# Designing a minibinder against ribosomal protein uS8

A tyrosine on a surface loop marks the binding site on bacterial uS8, a protein of the small ribosomal subunit. The site also offers leucines, glycine backbone and many charged side chains to a binder of 66 residues in three helices.

Target sequence: MITDPIADMIARINNAIKARKDEVAIPNSKIKEKIAEILKREGYIEDYVISEEDKKGNQATLIIKLKYLGRRNTKPAITKIERVSKPGRRKYVPIDELPYVQKGLGIAILTTNKGIVTDAEARKLRVGGEVICYVW

Starting binder sequence: QSESEVLRNVAEYLTREFLNGDDDEKEITKDLFERFARRYGQDSPEMKAKVKEFFALVEAYEKAKQ

A model of the two together, with the target as the first chain:
């Protein structure tokens, strides 16, 4: 039983990076797909796809293609993803307390009443929200 | 610290890191600046100028390497 599916996603990504894997497979959900979309458009992953089996159960697989940098592709584009708001310990921030991750070099991903967005997008939309994770 | 100060500090930091880094560090710094510029590069005339300045340095470096 997975009590925090987002923490599970984050752990799988961090572990795959530590092992220098090219891809990581994660049980998909709508929120995980939106997190992957943000990671792609923010330049942290190369790509993602949603894969469904022929006999399909109720859950597709999210496959993330990890991004590496440098002459020999030895530096992961993601240094770390950190789970912030958790079941039993939610972290909600108002607009005037939106964080700057790594002094502005990283991002926060939030759920808001205007959707799942980055801290930069939340500032432009002028909304606070629940902080899902930090990425840097 | 205001948002404009935070963004200026990041842009200046990444520009210095690019200038001071070796070839591998420059590639990584360029990627970081590209991500930053996607988020904030059109937010103000100051940020547009910082983006233009940085990529002029990248272009000069890449030409010197050839």
């Amino acid at each position: 039983m997975i009590t925090d599916p987002i923490a599970d996603m984050i752990a799988r990504i961090n572990n795959a990076i530590k092992a220098r894997k090219d891809e990581v497979a994660i049980p998909n959900s709508k929120i995980k797909e939106k997190i992957a979309e943000i990671l792609k458009r923010e330049g942290y992953i190369e790509d993602y796809v949603i894969s469904e089996e022929d006999k399909k159960g109720n859950q597709a697989t999210l496959i993330i293609k990890l991004k590496y940098l440098g002459r020999r592709n030895t530096k992961p584009a993601i240094t770390k993803i950190e789970r912030v708001s958790k079941p039993g310990r939610r972290k909600y921030v108002p607009i005037d307390e939106l964080p700057y991750v790594q002094k502005g070099l990283g991002i926060a991903i939030l759920t808001t009443n205007k959707g799942i967005v980055t801290d930069a997008e939340a500032r432009k939309l002028r909304v606070g929200g629940e902080v899902i994770c930090y990425v840097w | 610290q205001s948002e404009s100060e935070v963004l200026r500090n990041v842009a200046e930091y990444l520009t210095r890191e690019f200038l001071n880094g070796d070839d591998d560090e420059k590639e990584i710094t360029k990627d970081l600046f590209e991500r930053f510029a996607r988020r904030y590069g059109q937010d103000s005339p100051e940020m547009k100028a910082k983006v233009k300045e940085f990529f002029a340095l990248v272009e000069a470096y890449e030409k010197a390497k050839q």

All structures and binding outcomes here are computed predictions, and none comes from an experiment. Each trial makes its replacements in the best design so far and is judged against that design.

Trial 1. R38H replaces an arginine in binder helix 2 that hydrogen-bonds to the backbone of target R41. It is predicted to render the binder more potent at binding the target. Histidine keeps that bond and also rests against target E42, which may explain the gain. R38H is carried forward.

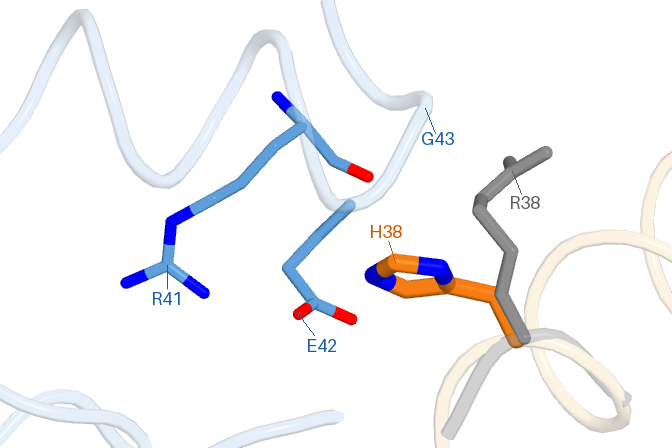
R38H beside target R41, E42 and G43, with the old side chain gray, the new one orange and target residues blue. Each close-up shows one of several predicted models, with close polar atoms joined by dashes; only those that persist from model to model count as bonds in the text.

Trial 2. V10Y/D31M/R39H alters a valine lying on target G104 and L105, an aspartate paired with target K67, and an arginine that pairs with target E42 and contacts L105, I107, A120 and K124. The variant is expected to associate far less readily than the best design so far. No reliable binding arrangement emerges. Lost salt bridges or crowding by tyrosine could be responsible, and the set is dropped.

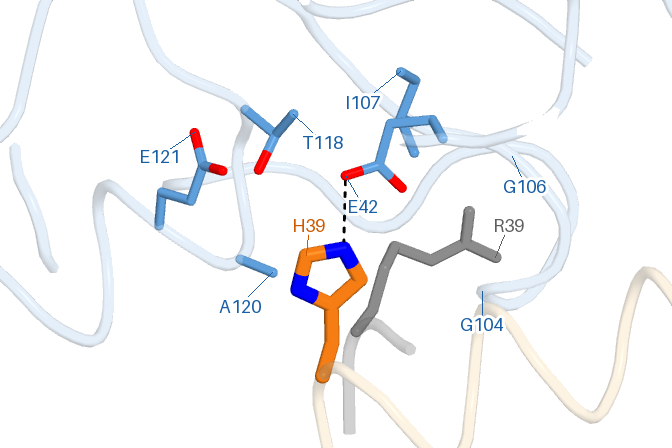
R39H with target residues including E42, I107 and A120.

Trial 3. In E3D/D31L/Y40H, the original glutamate grazes target Y100 and R123, the aspartate contacts target K67 and L69, and the tyrosine leans on target A120. The binder bearing these replacements is predicted to stick far worse and is discarded. Binder D3 hydrogen-bonds to target Y100, but L31 cannot form the salt bridge and H40 scarcely reaches target A120. Contacts with target G70 and R71 also slip, so several losses may contribute.

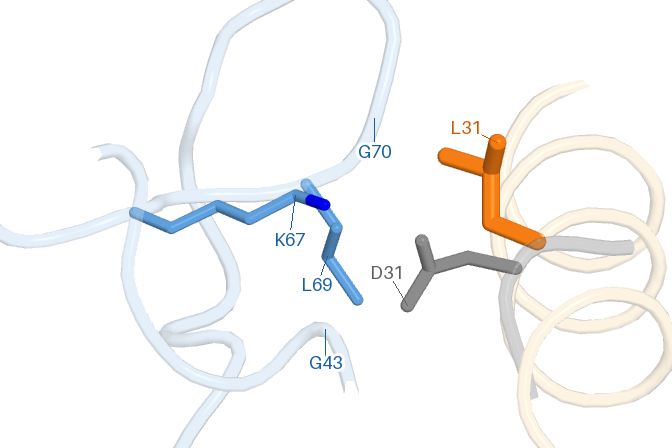
D31L with target G43, K67, L69 and G70.

Trial 4. L14Y/D24M/R39A changes a leucine touching target L105, an aspartate bonded to target R71, and the arginine paired with target E42. Computed binding is sharply down against the best design so far, which stays in place. The binder cannot be placed with confidence, perhaps because polar anchors vanish from both ends of helix 2.

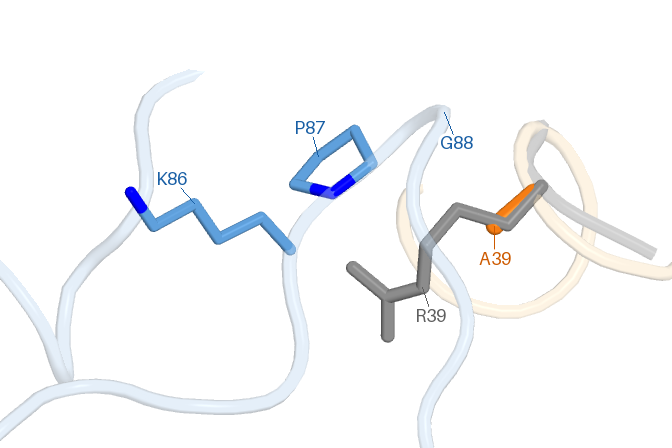
R39A with target K86, P87 and G88, the old binder superimposed on the new pose.

Trial 5. F36Y adds a hydroxyl to a binder ring that only brushes target G104. With it, the modelled complex seems far more loosely bound, so phenylalanine stays. Tyrosine makes the same faint contact, while binder E27 and R39 gain hydrogen bonds to target backbone and binder Y13 leaves target L105. These shifts do not readily explain so large a loss.

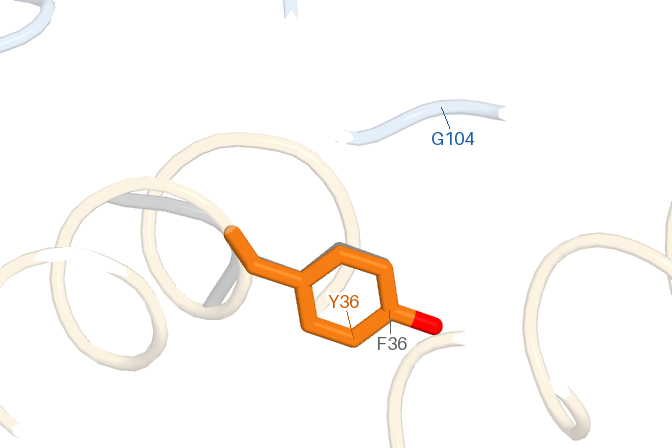
F36Y beside target G104.

Trial 6. R35M replaces an arginine that lies across target E42, G43 and Y44 and hydrogen-bonds to the backbone of target A77. It renders the binder more potent in the prediction and is carried forward. Methionine still covers G43 and Y44, suggesting that a flexible nonpolar chain suits this patch. Nearby, binder L32 meets target L69, and binder D31 trades its salt bridge with target K67 for a bond to the G70 backbone. The gain comes although binder D24 loses its bond to the backbone of target R71 and binder K65 sits near that arginine's like charge.

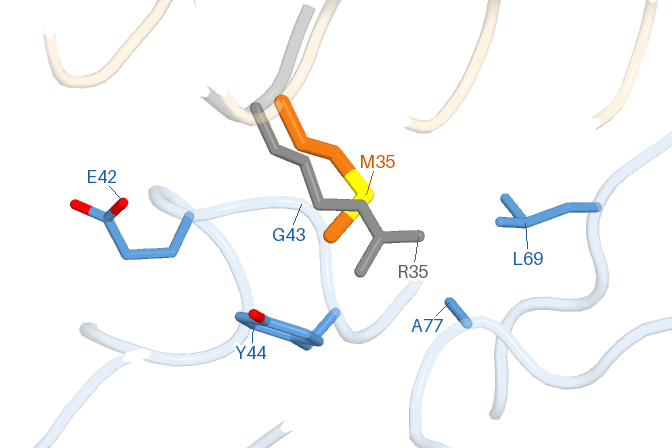
R35M with target E42, G43, Y44, L69 and A77.

Trial 7. E3H/D31Q/H38R changes a glutamate resting on target Y100, an aspartate contacting target L69 and G70, and the histidine bonded to the backbone of target R41. This variant is predicted to associate more readily, and all three replacements are kept. Binder H3 adds a hydrogen bond to target Y100, Q31 preserves the aspartate's contacts without its charge, and the restored R38 both bonds to and lies against target R41. Binder D24 also regains its backbone bond to target R71. No replacement can be credited alone.

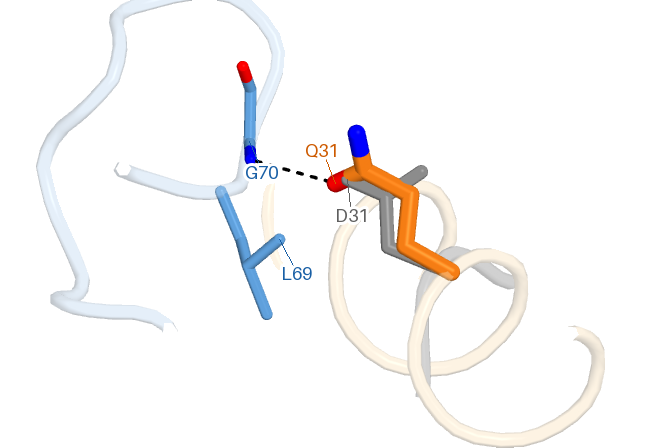
D31Q beside target L69 and G70.

Trial 8. D24E/F33Y/K65Q alters an aspartate hydrogen-bonded to target R71 and T74, a phenylalanine with no lasting target contact, and the lysine near target R71. The resulting binder is expected to stick about as well as the best design so far and is not adopted. The longer E24 reaches target R72 for a salt bridge, Y33 stays off the interface, and Q65 removes a like charge. These apparent gains may count for little if water screens the charges.

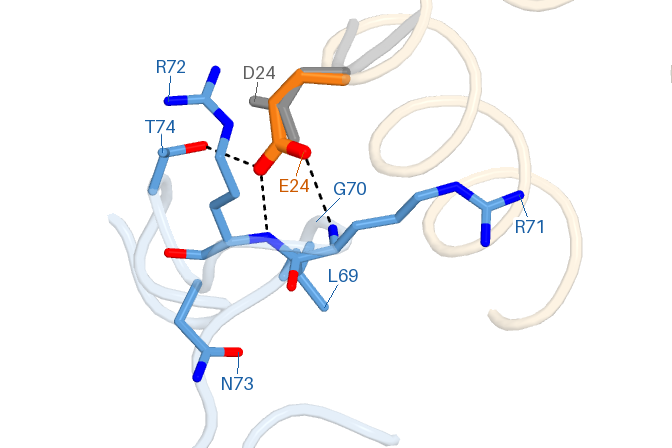
D24E with target residues including G70, R71, R72 and T74.

Trial 9. H3F/R39V/K65Q replaces the histidine bonded to target Y100, the arginine contacting target E42, Y44, I107 and K124, and the lysine near target R71. Predicted binding falls steeply, and the set is dropped. Binder F3 touches target Y100 and R123 but loses the hydrogen bond, while V39 hardly reaches target E42. The missing polar contacts are a plausible cause.

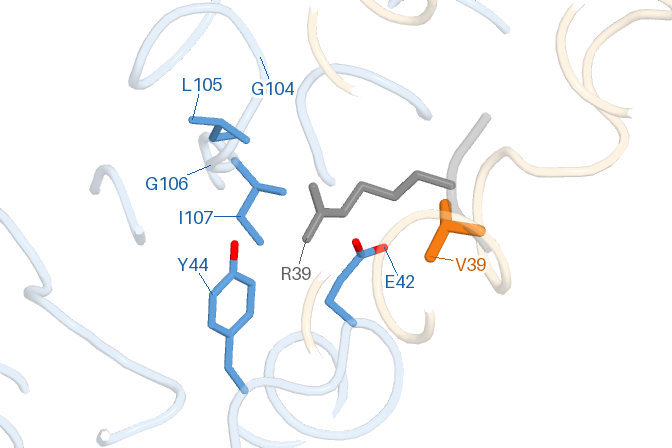
R39V with target residues including E42, Y44 and I107.

Trial 10. M35L puts a branched chain where binder methionine covers target G43 and Y44. With it, the computed complex seems more loosely bound, so methionine stays. Leucine keeps only the G43 contact, and binder R38 no longer lies against target R41. Reach and shape probably matter here as well as nonpolar character.

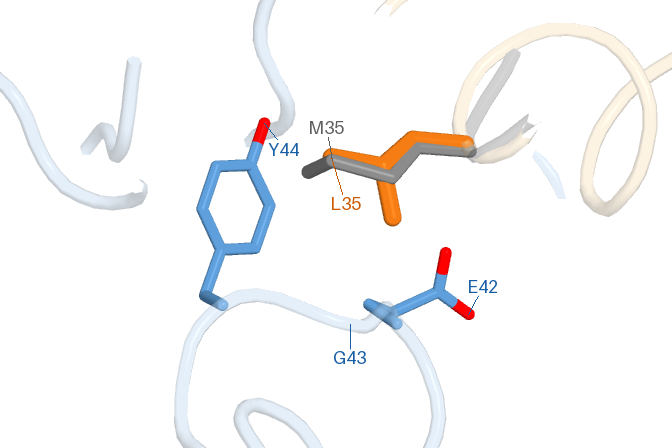
M35L with target E42, G43 and Y44.

Trial 11. D24L/E27D/M35Q changes the aspartate bonded to target R71 and T74, a glutamate lying along target G70 and R71, and the methionine on target G43 and Y44. The set is predicted to render the binder less potent and is left behind. Binder D27 gains a salt bridge with target R71, but L24 offers packing in place of hydrogen bonds. Binder Q35 bonds to the backbone of target G43 yet, like leucine, misses Y44, which may contribute to the loss.

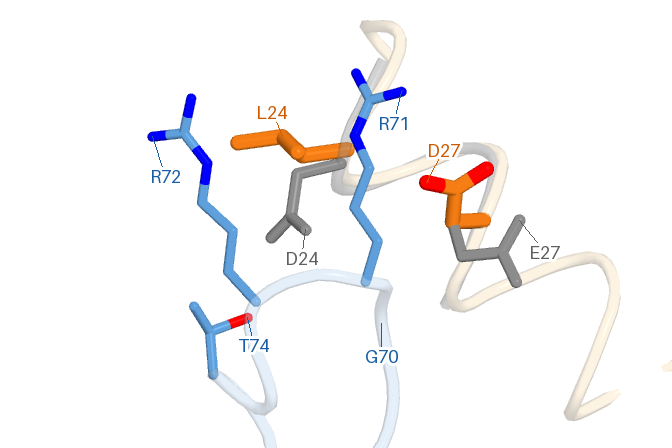
D24L/E27D with target G70, R71, R72 and T74.

Trial 12. Y13R replaces a tyrosine in binder helix 1 that rests on target L105. The variant is modelled to associate about as readily as the best design so far, and tyrosine is retained. Arginine also touches L105, so its hydrocarbon stem can probably stand in for the ring.

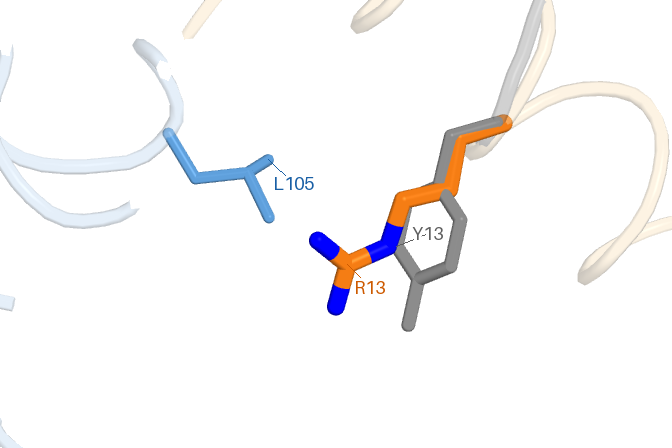
Y13R beside target L105.

Trial 13. R39I changes only the arginine that pairs with target E42 and contacts Y44, I107 and K124. The binder bearing it is predicted to stick worse, so arginine stays. Isoleucine merely leans on E42. This isolated replacement suggests that arginine's length and charged tip help tie these parts of the site to the binder.

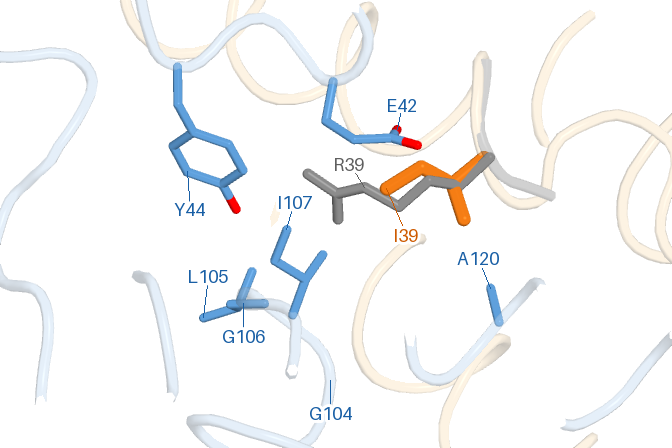
R39I with target residues including E42, Y44, I107 and A120.

Trial 14. I28V shortens a binder side chain nestled against target L69, G70 and K75. Computed binding is essentially flat, and isoleucine is retained. Valine still meets L69 and K75, which apparently suffices even though the G70 contact goes and binder D24 releases target T74.

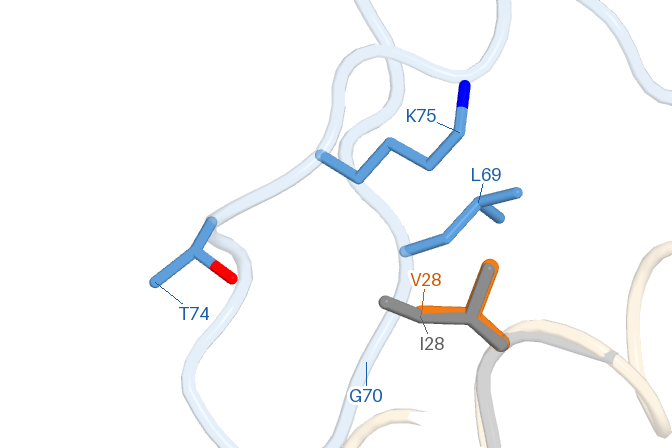
I28V with target L69, G70, T74 and K75.

Trial 15. L32F enlarges a binder residue that touches target L69. With it, the predicted complex seems about as tightly bound, so leucine stays. The ring also reaches target K75, but binder R38 and R39 lose packing against target R41 and E42, possibly offsetting the gain.

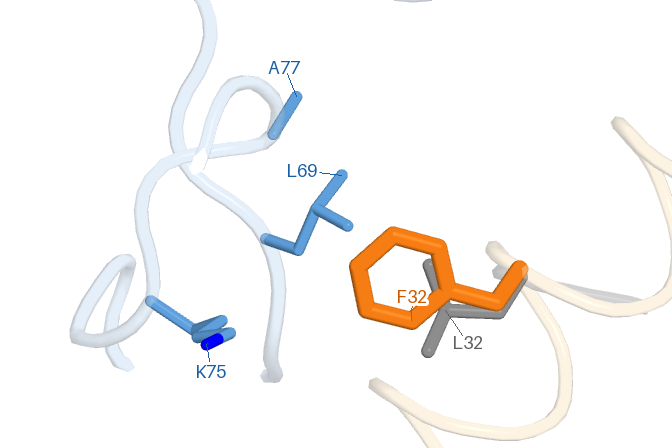
L32F with target L69, K75 and A77.

Trial 16. V6K/I28D/R39L replaces a valine on target Y100, the isoleucine against target L69, G70 and K75, and the arginine paired with target E42. The set is predicted to render the binder far less potent and is discarded. No dependable complex is found. Placing charges at nonpolar contacts while removing a salt bridge is a likely cause, though the effects cannot be separated.

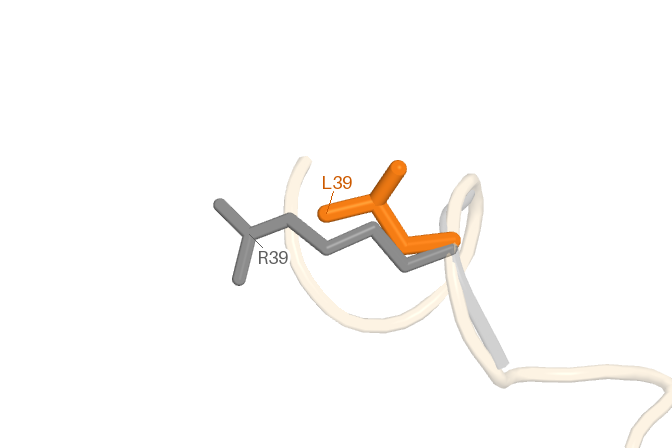
R39L, with the old binder superimposed on the new pose.

The best design overall comes from trial 7. It differs from the start by E3H/D31Q/R35M, with position 38 back to arginine. It is predicted to bind far better than the starting binder, through a confidently modelled interface.

Final binder sequence: QSHSEVLRNVAEYLTREFLNGDDDEKEITKQLFEMFARRYGQDSPEMKAKVKEFFALVEAYEKAKQ

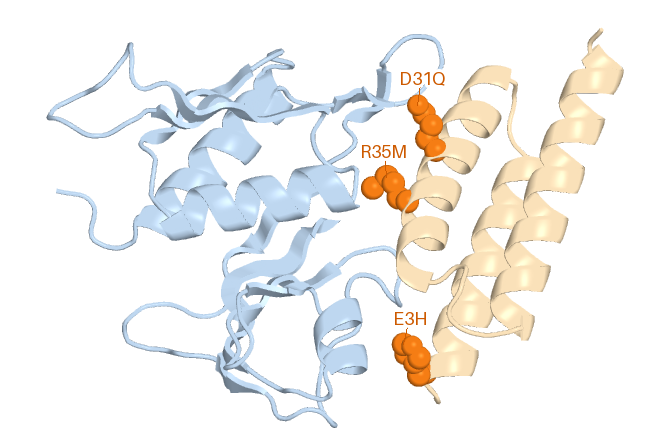
The final complex, with the target pale blue, the binder pale orange and the side chains that differ from the start as orange spheres.

The predictions favor an interface carried mainly by binder helix 2. Position 39 wants arginine, reaching target E42, Y44 and I107, and position 35 does best with methionine over target G43 and Y44. Nonpolar residues at 28 and 32 cover target L69, with some freedom in size. The favored design also hydrogen-bonds to the backbone of target R71, G70 and R41 through polar side chains at 24, 31 and 38.

On helix 1, the favored design sets H3 and V6 against target Y100, and V10, Y13 and L14 around target L105, with arginine tolerated at 13. The predictions argue against shortening binder R39, putting leucine at 35 or adding a hydroxyl to F36. They also caution that an extra salt bridge to target R71 or R72 need not improve binding.